# Mutating an antibody against a bacterial cytoplasmic protein

The surface this antibody covered, on a bacterial cytoplasmic protein, was made mostly of loops. They carried acidic side chains, a tryptophan and a stretch containing cysteines, proline and histidine, while a nearby helix added a run of aromatic residues.

The target sequence: MPTQPLDPLTAREHTSRHRDALEASALCGCFYCLTTFPPTEIQEWWDDETTAVCPHCGVDAIIGDSVVALTPEFLKAMQAYWFQD

The starting antibody Fv: VH: EVQLQESGPSLVKPSQTLSLTCSVTGDLVSRRGWSWIRKFPGNKLEYMGYIINIGKKYYHPSLKSRISITRDTSKNQYYLQLNSVTTEDTATYYCARLYLPYWGQGTSVTVSS VL: DIVLTQSPATLSVTPGDSVSLSCRASQSVKELLHWYQQKSHESPRLLIKYASTSFSGIPSRFSGSGSGTDFTLSINSVETEDFGMYFCQQNRGKIWTFGGGTKLEIK

Co-folded model of the target and the binder:
Amino acid sequence: MPTQPLDPLTAREHTSRHRDALEASALCGCFYCLTTFPPTEIQEWWDDETTAVCPHCGVDAIIGDSVVALTPEFLKAMQAYWFQD
Amino acid sequence: EVQLQESGPSLVKPSQTLSLTCSVTGDLVSRRGWSWIRKFPGNKLEYMGYIINIGKKYYHPSLKSRISITRDTSKNQYYLQLNSVTTEDTATYYCARLYLPYWGQGTSVTVSS
Amino acid sequence: DIVLTQSPATLSVTPGDSVSLSCRASQSVKELLHWYQQKSHESPRLLIKYASTSFSGIPSRFSGSGSGTDFTLSINSVETEDFGMYFCQQNRGKIWTFGGGTKLEIK
């Protein structure tokens, strides 16, 4: 697992068209609803089957732990940056 | 494929309660957020409110005193209740999965004596 | 409320023309601005998400640009199936809002 942090803007490139990265992850996180789950829970894909939709809230706001240290603090920072919650 | 279908009355008298049902196929109501949106004459769209996957609800402040959104996961449906309607509530009502692409076909509701 | 102002209200064009539709937000929505098309008697269809990302299956003649408060939907070489209403929508604020729409009609 990578341990280096990403700032929320830089992390954006890993939040769409990212199926390979998600499938390489042990854990994925949604930065809209702040849930975490294994990539096998993802049932819906957009953008020619390359962008994940959150299985818990339905927002395309997923990032996998193959590209970022997936901590509660990181997910909250992403949520605040993108969604003002 | 996710599909949403609105059902309910097309005519409601002023001061009555408008009740609409959204029937969902291809997805589970318990696993997503769901919204009600309406389009007024003149093509103005308004998000009325939504319920998220854990059951928490959010309502437009102008409607907060008279709106209720609920769900029944065993029937795979969710509902809109709008109390004390006036002619200004005449609109086409849509159910939509929260966040982006899946909308019902819409149902036209007229509030008139 | 974040107010979205769309202009022009109506665009009359001939098929083959290229057009730009404007959406201006009363305060920054960053990139949380989406574009929908709605034809008569149909539900809205998502075209562009997050200001500039085309949704699955949308023809390449549609593109979006902008960030913050000023956003543009461009249609390169309008086709007859493109006539209808176009709405922008934001979900940055707690109250999610739509623009007033632009009607694209045949000249």

VH and VL mark the antibody's heavy and light variable domains, with residues numbered sequentially along each chain. All structures and effects here came from computational prediction, so real binding may differ. Each mutant was compared with the parent sequence, meaning the best design up to that point.

## VL K94→M

VL K94, in CDR-L3, had no steady contact with the target. With methionine there, predicted affinity fell, and the mutant could not be placed reliably. The contacts did not explain this, although a positive charge may have helped at a distance against such an acidic target.

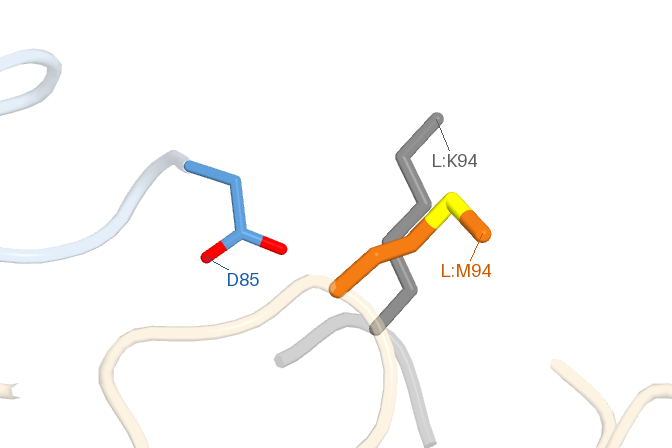
VL K94→M near target D85, with the old side chain in gray, the new one in orange and the target in blue. These views use one predicted model apiece and draw its polar contacts as dashes; the discussion ignores those that don't recur across predictions.

## VH R97→E

In CDR-H3, VH R97 formed a salt bridge with target E44. Reversing its charge weakened the modelled interaction. No dependable binding geometry emerged, plausibly because glutamate turned an attraction into a repulsion.

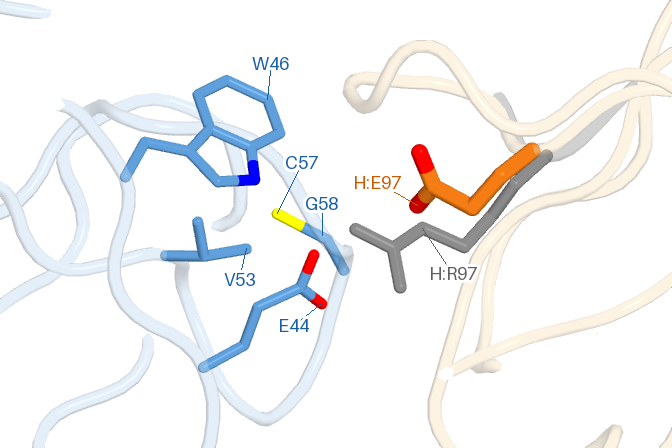
VH R97→E, overlaid on the parent's pose, with target E44, W46 and V53.

## VH Y102→W

VH Y102 lay against target E44 and hydrogen-bonded to it. The tryptophan mutant scored level with the parent sequence and was not kept. The larger ring only grazed E44. Elsewhere, VL R92 gained hydrogen bonds to the backbone of target Y81 and W82, while VL K30 traded its bond to Y81 for contact with W82. These shifts may have offset the local loss.

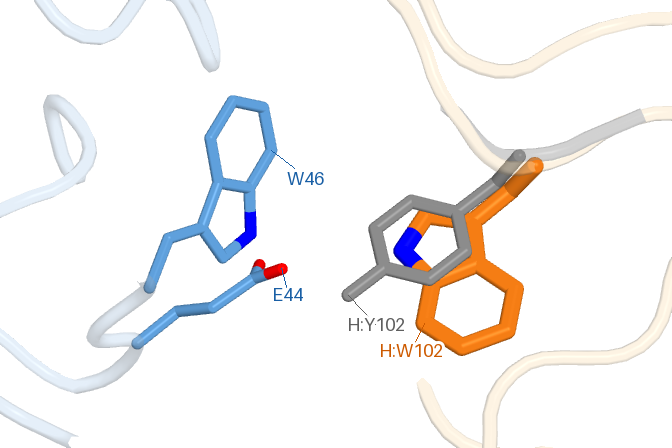
VH Y102→W beside target E44 and W46.

## VL K49→Y

The framework residue VL K49 made salt bridges to target D47 and D60. Predicted binding was weaker with tyrosine, and the antibody's placement became uncertain. A neutral ring presumably could not replace a positive charge between carboxylates.

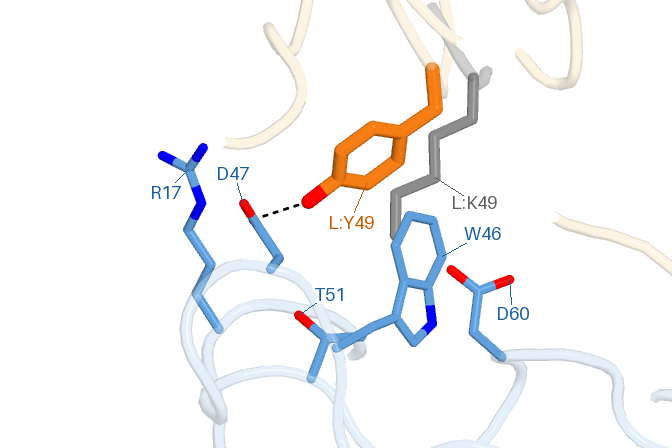
VL K49→Y with target W46, D47 and D60.

## VH Y99→W and VL K30→F

VH Y99 rested on target V59, and VL K30 donated a hydrogen bond to the backbone of target Y81. The double mutant scored below the parent sequence and gave no trustworthy complex. Tryptophan may have been too bulky, and phenylalanine's side chain cannot donate that bond, but neither mutation was tested alone.

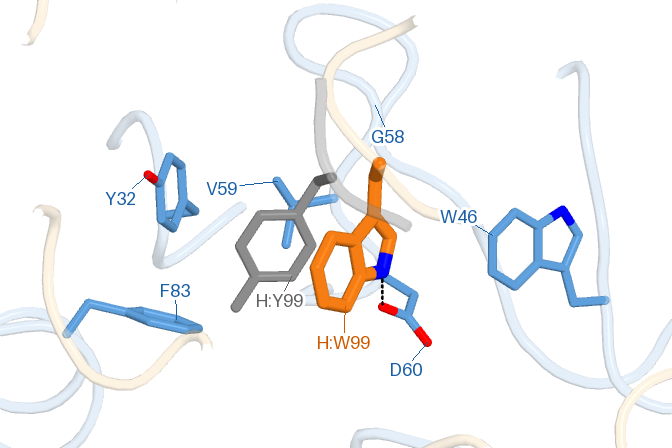
VH Y99→W among target Y32, W46, V59 and F83.

## VL Y50→P

VL Y50, in CDR-L2, pressed against target D60 and hydrogen-bonded to it. Proline lowered predicted affinity and left the binding mode unresolved. It lacks both the aromatic ring and the hydroxyl, and may also have distorted the loop.

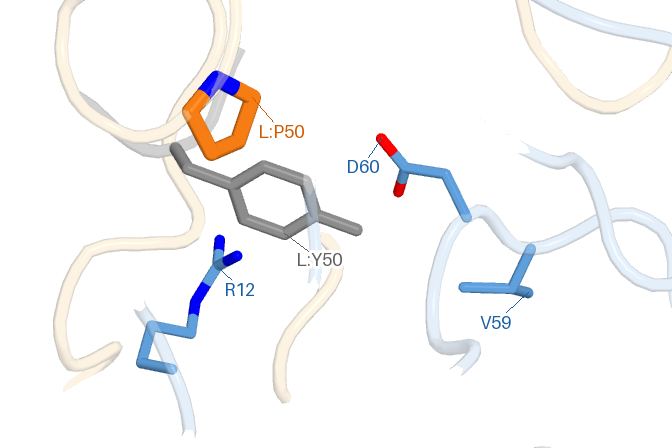
VL Y50→P near target R12, V59 and D60.

## VL L32→S

VL L32, in CDR-L1, nestled against target W82 and F83. The modelled interaction got weaker with serine. There was no reliable structure to inspect, but a small polar group seemed a poor partner for these aromatic rings.

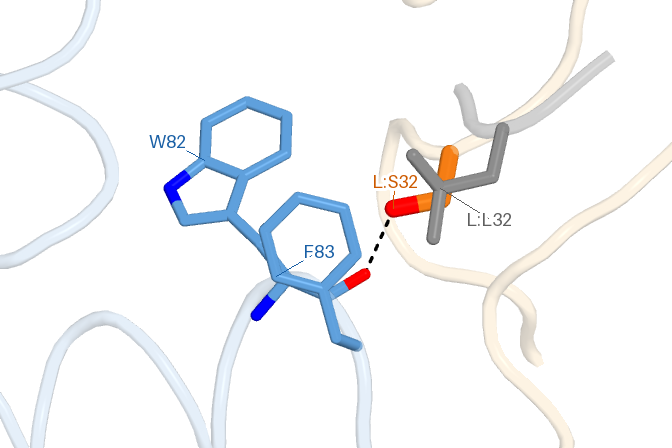
VL L32→S facing target W82 and F83.

## VH R97→I and VH Y102→F

Both original residues engaged target E44, VH R97 through a salt bridge and VH Y102 through a hydrogen bond and close packing. Predicted affinity was lower for the mutant, whose position on the target was unclear. Neither new side chain could offer a polar partner to E44. The earlier results at these positions made the lost arginine the likelier cause, though this pair did not isolate it.

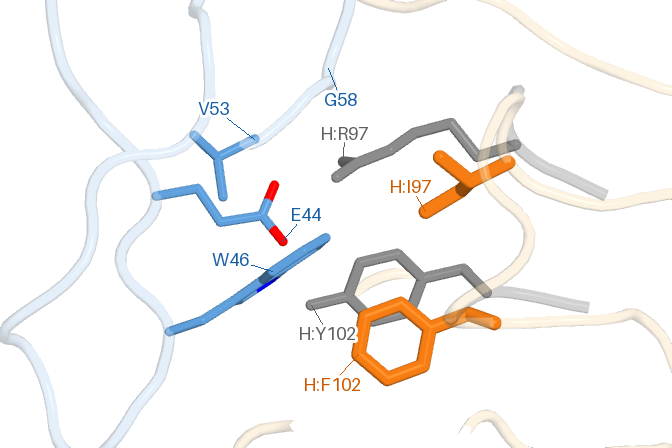
VH R97→I and VH Y102→F, overlaid on the parent's pose, near target E44 and W46.

## VL L32→A

This mutation trimmed the leucine touching target W82 and F83 to a methyl group. Predicted binding weakened, with no well-defined complex. Since nonpolar alanine fell short as serine had, the problem was probably lost hydrophobic bulk more than added polarity.

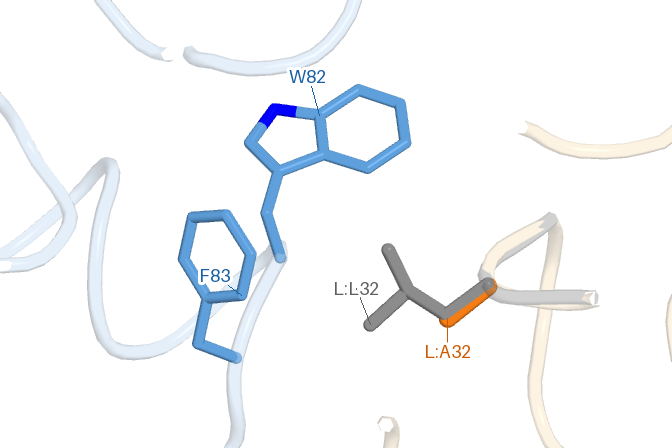
VL L32→A, overlaid on the parent's pose, with target W82 and F83.

## VH Y102→W and VL L32→I

In the parent sequence, VH Y102 bonded to target E44 and VL L32 touched target W82 and F83. Replacing both left predicted affinity about the same, and neither mutation was retained. The tryptophan brushed target E44 and W46, while the isoleucine still met W82. The hydrogen bond to the target's Y81 backbone passed from VL K30 to VL R92. Isoleucine apparently supplied bulk that serine and alanine lacked.

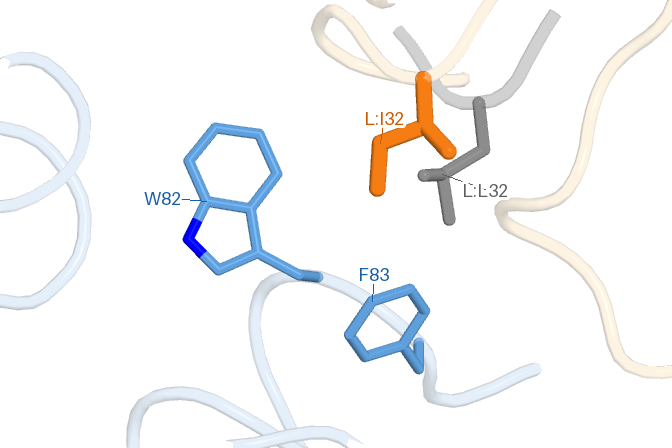
VL L32→I next to target W82 and F83.

## VL R92→S

VL R92, in CDR-L3, leaned on target F83. Serine made no appreciable difference to the modelled interaction, so the starting design remained the parent sequence. The short side chain only skimmed target F83, Q84 and D85, suggesting that arginine's contact had contributed little in this setting.

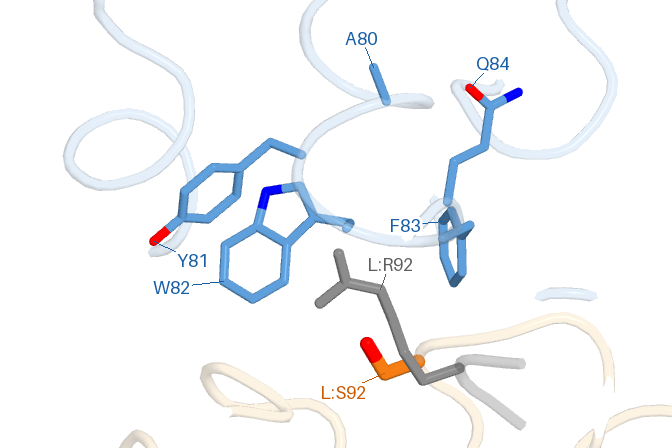
VL R92→S alongside target residues A80 to Q84.

## VL G93→K

Next door, VL G93 made no lasting contact with the target. Predicted affinity rose with lysine, and this mutant became the parent sequence. The lysine touched target Q84 only lightly, but VL R92 gained a hydrogen bond to the backbone of target Y81, and VH R32 settled against target G58. Replacing flexible glycine may have steadied the loop, and the extra positive charge may have suited the acidic target.

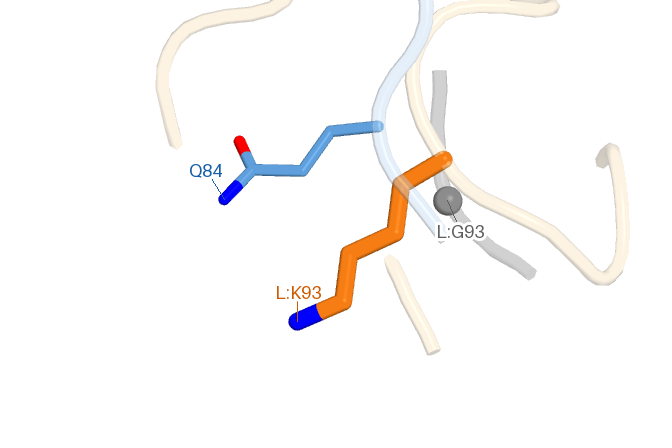
VL G93→K near target Q84.

## VH L100→I

VH L100, in CDR-H3, sat against target W46. The isoleucine mutant scored below the new parent sequence and could not be positioned with confidence. Isoleucine is the same size as leucine but branches closer to the backbone, which might have disturbed the loop's shape.

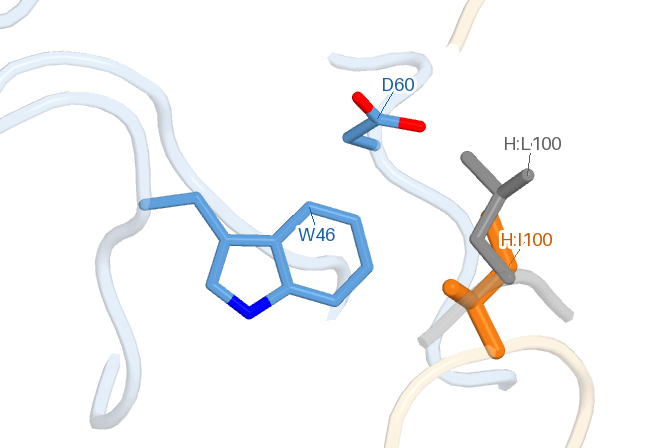
VH L100→I with target W46 and D60.

## VH R32→Y

In the parent sequence, VH R32 of CDR-H1 formed a salt bridge with target E44, hydrogen-bonded to the backbone of target C54 and P55, and touched G58. With tyrosine, predicted binding was far stronger, and the mutation was carried forward alongside VL G93→K.

The new residue lay across target V53, C54, P55 and G58, and its backbone bonded to that of P55. VH G33 gained a backbone hydrogen bond with target C57, VH R31 met target Q43, and VH Y50 bonded to the target's own Y32. Meanwhile, VH L100 and VH Y102 lost their contacts with target W46. A flat ring probably fitted this largely nonpolar loop better than arginine had, letting the backbones pair and outweighing the lost salt bridge.

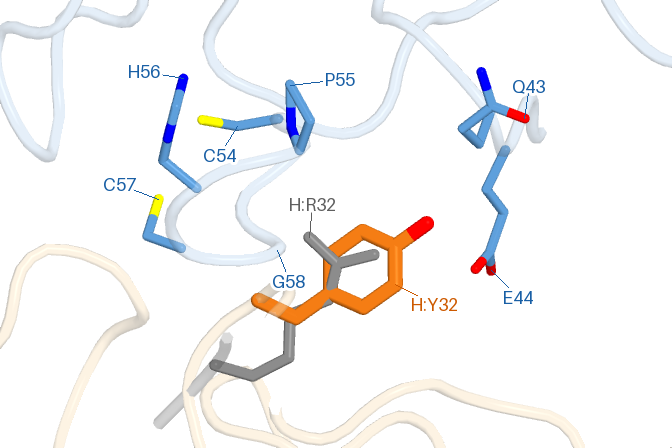
VH R32→Y with target Q43, E44 and the loop from C54 to G58.

## VH N53→S and VH Y99→P

VH N53, in CDR-H2, lay against target H56 and hydrogen-bonded to it and to the P55 backbone, while VH Y99 contacted target V59. Together the mutations strengthened the modelled interaction, and both joined the parent sequence.

Serine gave up the bond to target P55 but engaged both the backbone and side chain of H56. Proline kept the contact with target V59 and reached W46 as well. A hydrogen bond from VL K94 to target Y32 disappeared. The smaller serine may have fitted H56 more closely, and proline may have stiffened CDR-H3 in a useful shape, but their contributions could not be separated.

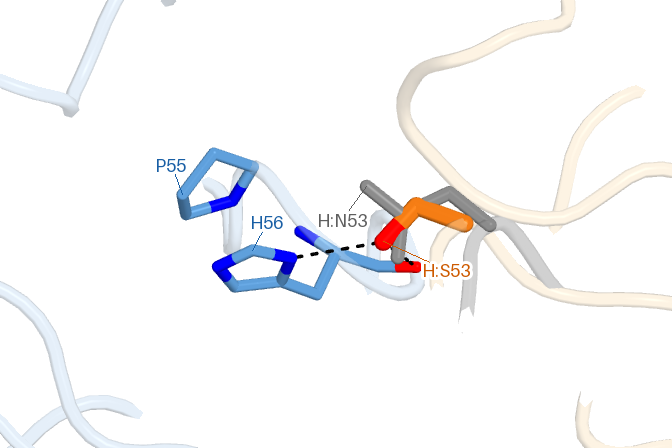
VH N53→S beside target P55 and H56.

## VL F55→M

VL F55, in CDR-L2, was another neighbor of target W46. Predicted affinity held steady with methionine, and phenylalanine stayed. Methionine also lay against W46, suggesting that a sizeable hydrophobic side chain could serve here without being aromatic.

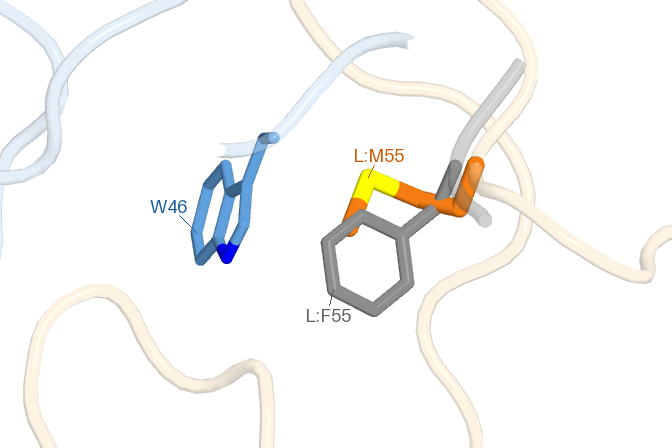
VL F55→M next to target W46.

## VH R31→S

VH R31 made only glancing contact with target Q43 and P55 in the parent sequence. Predicted affinity fell with serine, so arginine was retained. Serine still brushed P55, and so small a change in contacts hardly explained the result. Losing longer-range attraction to the acidic target was one possibility.

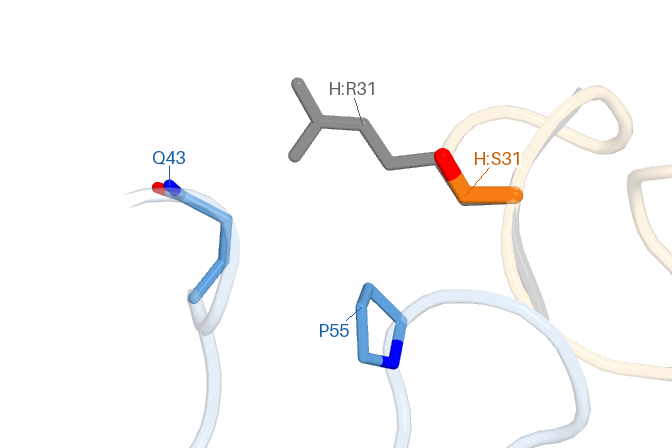
VH R31→S near target Q43 and P55.

## The design with VH R32→Y, N53→S, Y99→P and VL G93→K

The best design overall carried these four mutations: VH: EVQLQESGPSLVKPSQTLSLTCSVTGDLVSRYGWSWIRKFPGNKLEYMGYIISIGKKYYHPSLKSRISITRDTSKNQYYLQLNSVTTEDTATYYCARLPLPYWGQGTSVTVSS VL: DIVLTQSPATLSVTPGDSVSLSCRASQSVKELLHWYQQKSHESPRLLIKYASTSFSGIPSRFSGSGSGTDFTLSINSVETEDFGMYFCQQNRKKIWTFGGGTKLEIK

Its predicted binding was far stronger than that of the starting antibody, and its interface was modelled with confidence.

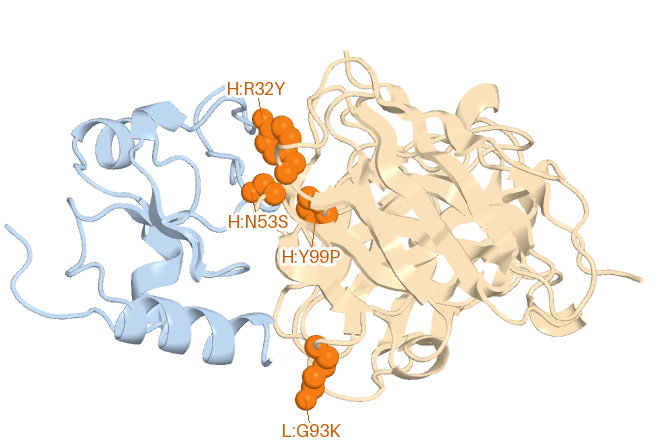
The final complex, with the target in pale blue, the antibody in pale orange and the side chains that differ from the start as orange spheres.

## What the predictions favored

Along the target loop from V53 to G58, the predictions favored close packing and backbone hydrogen bonds. Tyrosine at VH 32 gave the largest step, with VH G33 and VH I52 meeting target C57 nearby. Serine at VH 53, facing target H56, and proline at VH 99, against target W46 and V59, were favored as a pair.

The target's acids were best matched by positive charges and hydrogen bond donors: VH R97 for E44, VL K49 for D47 and D60, and VL Y50 for D60. Its aromatics suited substantial hydrophobic side chains, with leucine or probably isoleucine at VL 32 against W82, and phenylalanine or methionine at VL 55 against W46. VH 102 tolerated tryptophan, and VL 92 tolerated serine in the starting design.

The predictions argued against removing the charges at VH 97 or VL 49, shrinking VL 32, or placing proline at VL 50 or isoleucine at VH 100. They also favored keeping the basic residues VH R31, VL K93 and VL K94, even where direct contact was sparse. Positive charge was not preferred everywhere, however: at VH 32, an aromatic ring scored far above arginine.